Minibinder design against the flagellar secretion chaperone FliS

The target was the flagellar secretion chaperone FliS from Thermodesulfobacteriales, possibly a single domain of it.

Target sequence: MALATYKQVETTTFTDKGWILLKLYEGLLESVRMATKAILAGNMAEKGRHLTKAIAIVGELNAALDRNLQEELVANLEGLYLFIQQELTWANLKNEVSHLKNVEKVLNILYEAWKEAVKQERKAEKENE

Starting binder sequence: MTRKEYYLKQLKALKKALKSIAKIFGGKMAKEKIKKLLKEFAEFFASQGLADEDELEKILEED

All structures and changes in binding described here were computed, and none was checked by experiment.

Trial 1 introduced Q10V/F44Y into the binder and left predicted binding about the same. V10 lay against the target's F83, as glutamine had. Y44 kept the ring's contacts with target N102 and K105, reached K101 and hydrogen-bonded to N102, but binder Y6 and Y7 lost some packing. The starting sequence remained the working design.

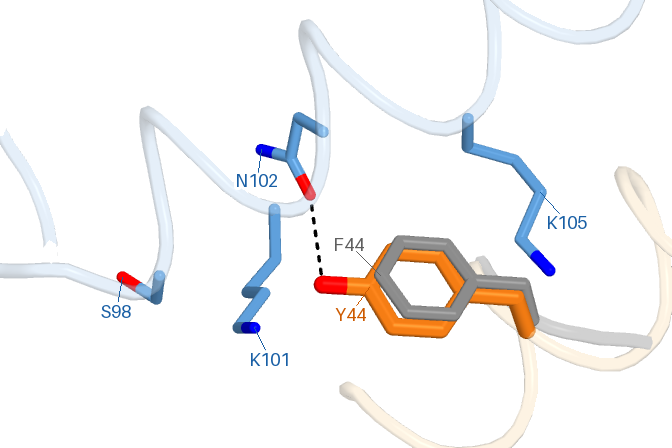
F44Y beside target K101, N102 and K105, with the old side chain in gray, the new one in orange and target residues in blue. Each close-up shows one of several predicted models, with close polar atoms joined by dashes; a bond that most other predictions lack is treated as absent in the text.

In trial 2, Y7H/I24R/F45Q was predicted to be harmless but was not kept. H7 retained target F83 while losing the hydrogen bond to E87, and Q45 no longer touched target N102. R24 traded target A2 and A117 for M1 and a salt bridge with E71, which may have offset those losses.

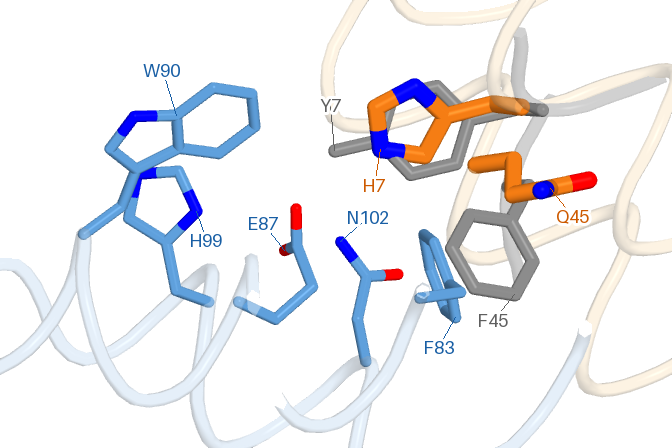
Y7H and F45Q near target F83, E87 and N102.

S20E/F25E, in trial 3, was predicted to weaken binding. S20 had rested on target L73, and F25 on target E116, A117 and Q120. The variant could not be placed reliably, so its contacts were unknown. Carboxylates would plausibly suit neither a leucine surface nor a site beside another glutamate.

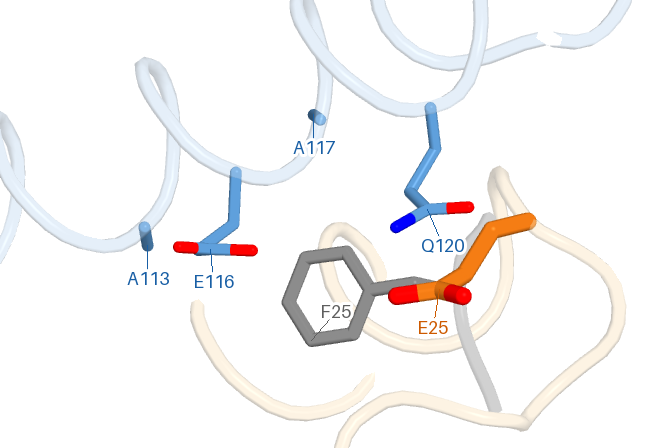
F25E overlaid on the earlier design's position, near target E116, A117 and Q120.

Trial 4, Y6E/Q10V, made no clear difference to predicted binding and was set aside. Both new residues touched target F83, but E6 lost the tyrosine's contact with W90 and sat near the like-charged E87. Binder Y7 let go of E87, while binder R3 formed a possibly compensating salt bridge with it.

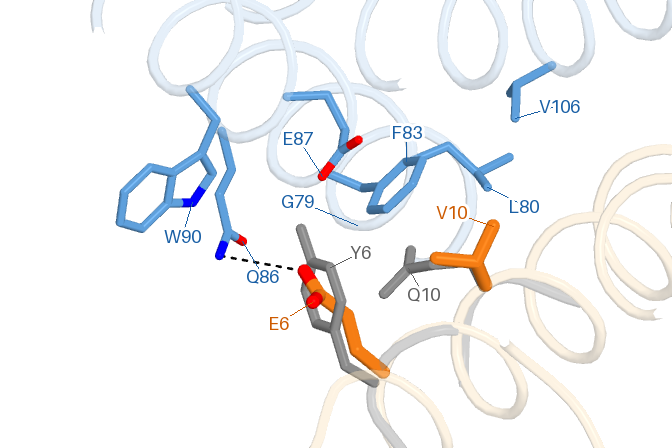
Y6E and Q10V around target F83, E87 and W90.

Trial 5 combined A17V/F44Y, which was expected to enhance affinity and became the working design. On the binder's first helix, A17 had only grazed target L73, N76, L77 and L80, whereas the larger valine nestled among them. Y44, on the second helix, again reached target K101 and hydrogen-bonded to N102. Since F44Y had appeared in a neutral pair, filling the leucine-lined hollow was a plausible explanation, although neither mutation was tested alone.

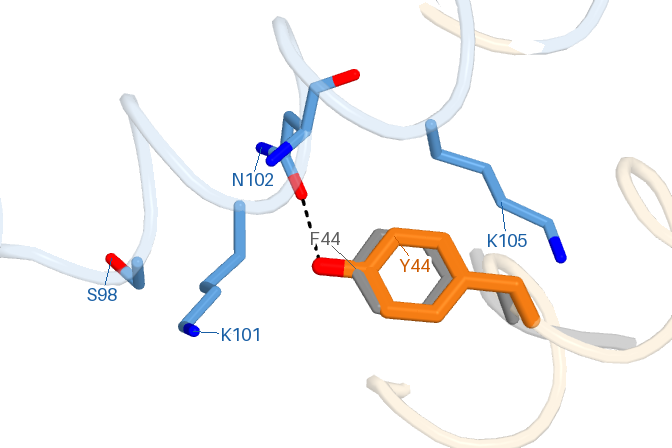
F44Y with target S98, K101, N102 and K105.

With L14V/I21G/I24M in trial 6, predicted binding was weaker. V14 still met target L80 and I109 but fell short of L110, and G21 had no side chain to replace isoleucine against target W114. M24 kept target M1 and A2 but lost Q70. Neighboring binder residues gained contacts, yet these apparently did not make up for the missing hydrophobic bulk.

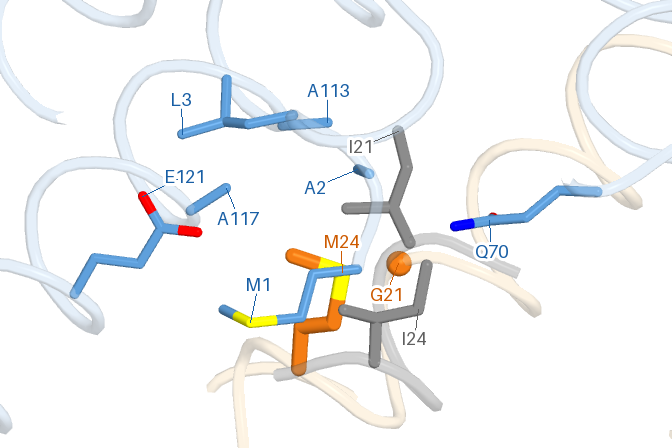
I24M and I21G near target M1, A2, Q70 and A113.

Y6E/G27S made the binder less likely to bind, by the model, in trial 7. Y6 had covered target F83 and W90, while E6 hardly reached F83. Loop position 27 had no lasting target contact before or after. Losing the ring may have mattered, though Y6E had been tolerated with a different partner in trial 4.

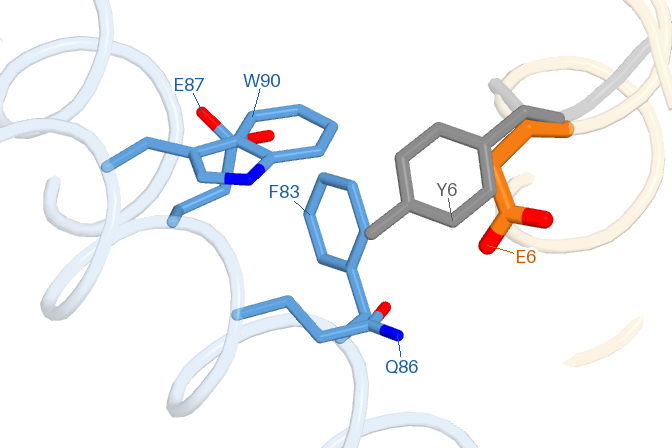
Y6E facing target F83, Q86, E87 and W90.

Trial 8 tested I24S/E40Y, which was expected to reduce affinity. S24 kept target M1 and hydrogen-bonded to the backbone of A2, but gave up the isoleucine's packing against A2 and Q70. Y40, like the glutamate, only brushed target K105. Binder Y44 also lost its bond to the target's N102 backbone, and binder F45 left target V106, so the cost may have been spread out.

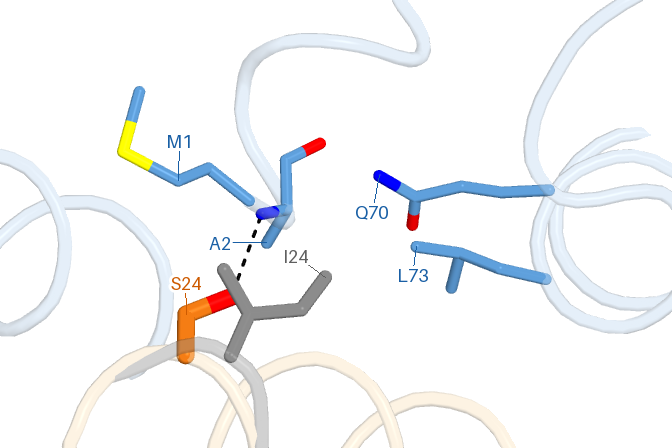
I24S beside target M1, A2 and Q70.

In trial 9, S20N/I21L had essentially no predicted effect and was not adopted. N20 stayed on target L73, and L21 kept target W114 while adding L73, although binder V17 lost target L80. Position 21 seemed to accept another aliphatic side chain of the same size.

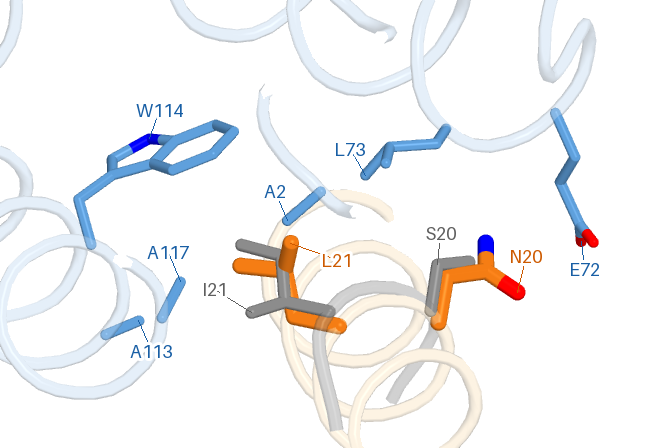
I21L and S20N near target L73 and W114.

Trial 10, I24N/E40Y/L50K, was predicted to weaken binding greatly. N24 held only target M1, losing A2 and Q70. Y40 now lay against target K105 and hydrogen-bonded to it, while K50 remained marginal, near target S98 and N102. Binder Y44 and F45 lost contacts, much as in trial 8. These changes did not readily explain so large a drop.

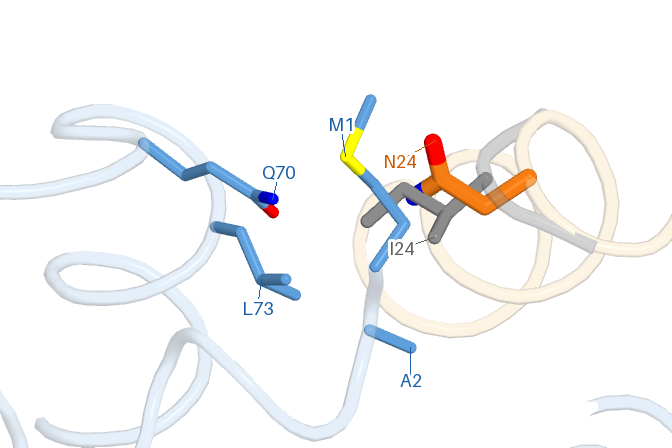
I24N beside target M1, A2 and Q70.

Predicted binding held steady with A13G/F41V/Y44K in trial 11, and the working design stood. G13 drew back from target N76 and L80, V41 exchanged target V106 and I109 for K105, and K44 lost the tyrosine's packing and hydrogen bonds. New contacts elsewhere, including binder F45 with target F83 and a bond from binder Q48 to target N102, may have compensated.

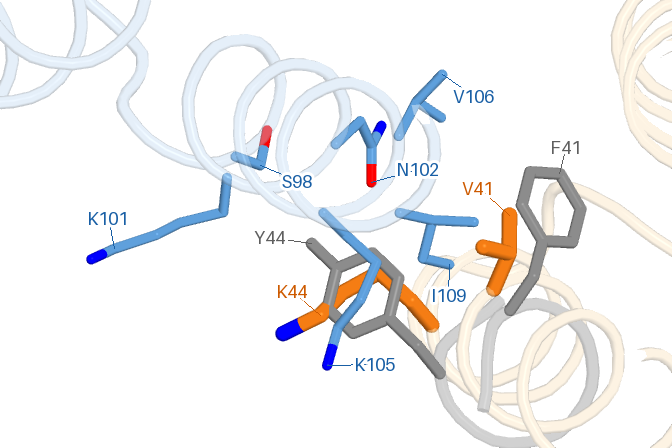
Y44K and F41V near target N102, K105, V106 and I109.

Trial 12 tried E40R/F45M/L50I, also predicted to be harmless and also not kept. M45 lost the phenylalanine's contacts with target N102 and V106, but binder Y7 and L14, respectively, took them up. R40 merely skimmed target E112 instead of K105, and I50 lost a faint contact with target N102. These positions appeared to be peripheral.

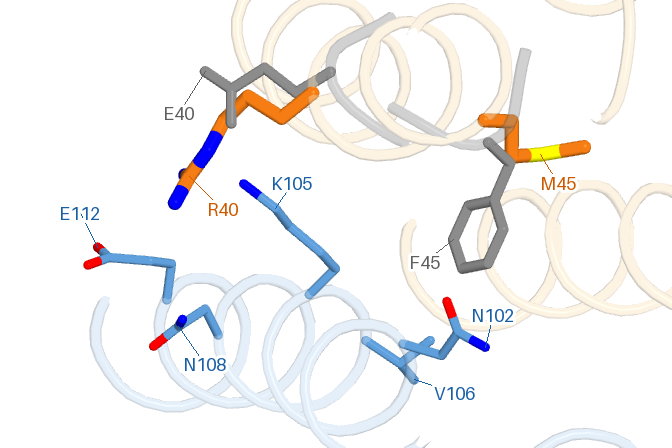
F45M and E40R near target N102, V106 and E112.

For I24F/F25H/L50S in trial 13, predicted binding was weaker. F24 touched the same target residues as isoleucine, and S50 had no lasting contact. F25 had spanned target A2, A117 and E121, whereas H25 met A117 and Q120. The more polar ring may have suited this alanine-bearing surface less well, though it was not tested separately.

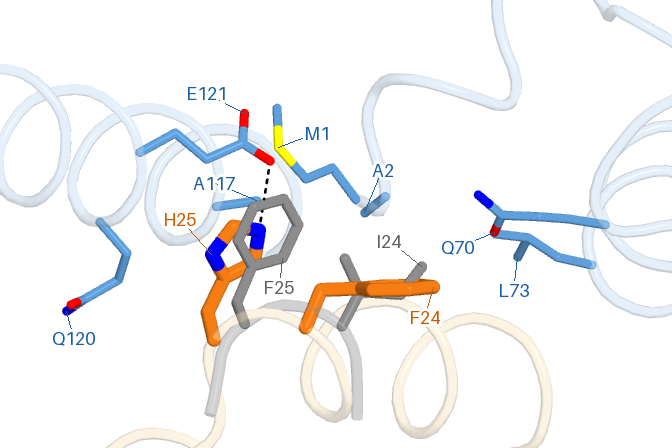
F25H and I24F around target A2, Q70, A117 and E121.

In trial 14, L14K/E40K left the binder far less likely to bind, by the model. L14 had sat among target L80, I109 and L110, while E40 had scarcely reached target K105. No trustworthy arrangement of the complex emerged. Burying a charge in that hydrophobic cluster was the likeliest problem, and K40 could also have repelled K105.

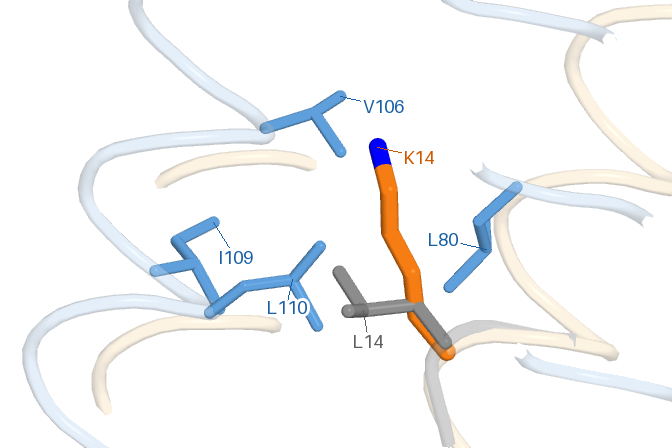
L14K overlaid on the earlier design's position, among target L80, V106, I109 and L110.

Y7W/I21V, in trial 15, was predicted to be harmful. W7 touched target F83 and N102 but lacked the tyrosine's hydrogen bonds to E87 and N102, and the shorter V21 still reached target W114. Binder Y6 left target W90 and bonded to Q86. The bulkier ring or the smaller aliphatic residue may have fitted less well.

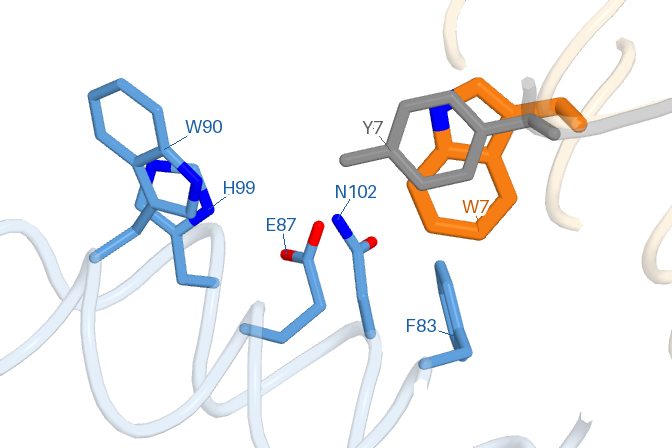
Y7W among target F83, E87 and N102.

Trial 16 introduced Y6S/Y7Q, which was expected to reduce affinity sharply. The two tyrosines had covered target F83, W90 and E87, with Y7 also supplying hydrogen bonds. S6 only grazed F83, and Q7 made no lasting contact. Earlier variants had always kept at least one ring here, so removing both probably left the target's aromatic patch uncovered.

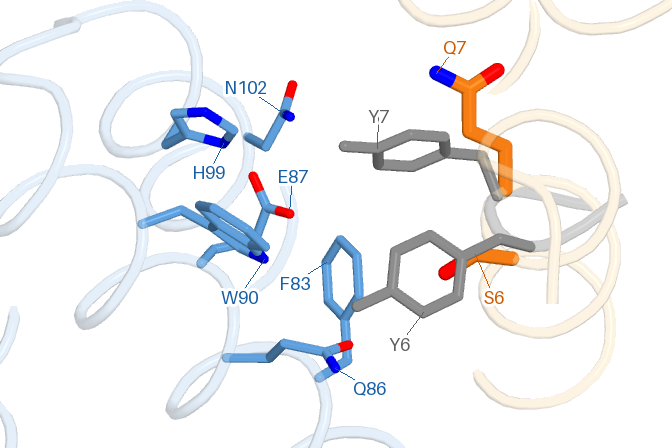
Y7Q and Y6S facing target F83, E87 and W90.

Q10V/L18I/F45I was predicted to strengthen binding in trial 17 and was carried forward. V10 and I18 kept their predecessors' contacts with target F83 and I109, respectively, while I45 withdrew from target N102 and V106. Binder L14 picked up V106, binder Y6 bonded to target Q86 and binder K33 leaned on target E112, but other contacts disappeared. This mixed picture gave no clear reason for the gain.

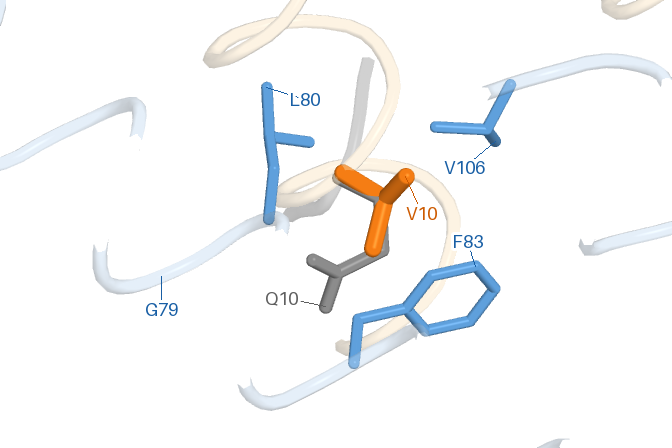
Q10V near target L80, F83 and V106.

With G27S/I34A in trial 18, predicted binding was much stronger, and the pair joined the working design. S27 reached target Q120, which glycine had not. I34 had touched target E112 and A113, and A34 kept only A113, while binder A30 and K33 gained target A113 and E116, respectively. The smaller side chain may have let the second helix settle closer. G27S had been in a losing pair in trial 7, but the background differed, so the credit could not be divided.

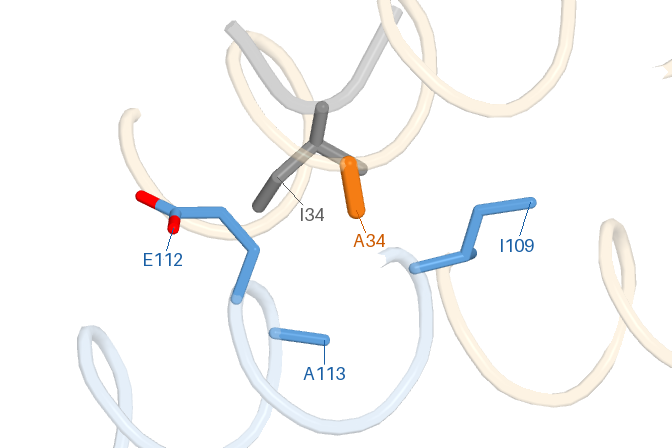
I34A opposite target I109, E112 and A113.

Trial 19, L37K/E53P, was predicted to be very harmful and was discarded. L37 had lain across target N108, I109 and E112, and K37 retained only I109. Position 53 made no lasting target contact either way, but proline could have disturbed the binder's third helix. Binder S27 and F25 also lost target Q120 and A117, respectively. A charge against I109, a strained fold or both may have been responsible.

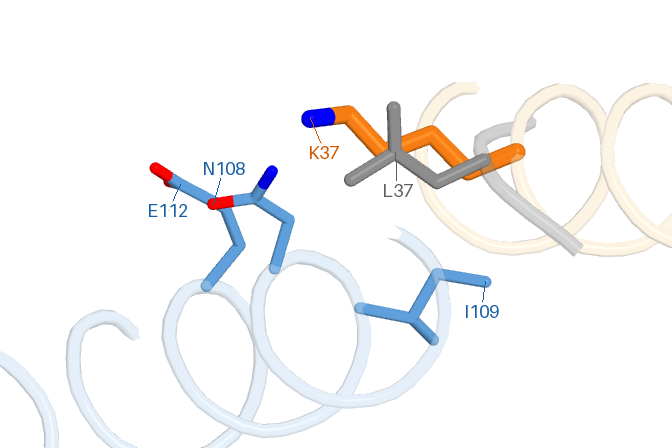
L37K beside target N108, I109 and E112.

The best design overall came from trial 18 and carried Q10V/A17V/L18I/G27S/I34A/F44Y/F45I. Its interface was modelled with confidence, and its predicted binding was far stronger than that of the starting binder.

Final binder sequence: MTRKEYYLKVLKALKKVIKSIAKIFGSKMAKEKAKKLLKEFAEYIASQGLADEDELEKILEED

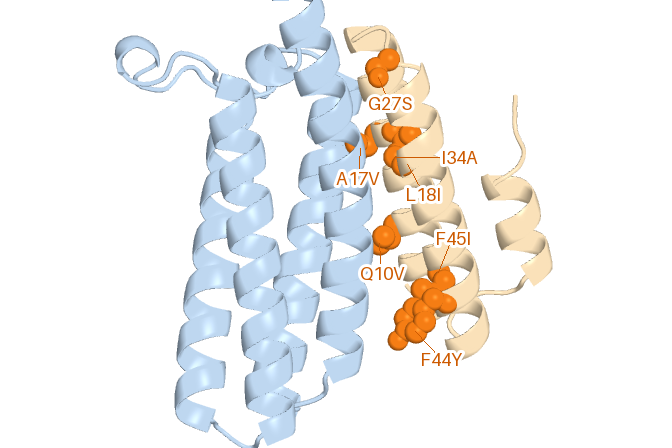
The final complex, with the target in pale blue, the binder in pale orange and side chains that differ from the start as orange spheres.

The predictions favored a binder that covered the target's hydrophobic surface with well-fitted nonpolar side chains, although every trial combined mutations and single-position preferences remained inferences. At the center, they favored leucine at binder position 14 against target L80, V106, I109 and L110, valine at 17 among target L73, L77 and L80, and isoleucine or leucine at 21 against target W114. Binder I18 and L37 flanked target I109. At one end, the favored designs kept tyrosines at 6 and 7 over target F83. At the other, they kept phenylalanine at 25 against target A117, with serine at 27 and alanine at 34 near target Q120 and A113. Binder positions 10, 41, 44 and 45 were more forgiving.

The predictions disfavored variants that put charge at binder positions 14, 25 or 37, shrank 14 or 21, removed both rings at 6 and 7, or placed proline in the third helix. A new hydrogen bond at the rim did not by itself signal stronger predicted binding, and the largest predicted gain came with one side chain made smaller, so close fit appeared to matter more than added bulk.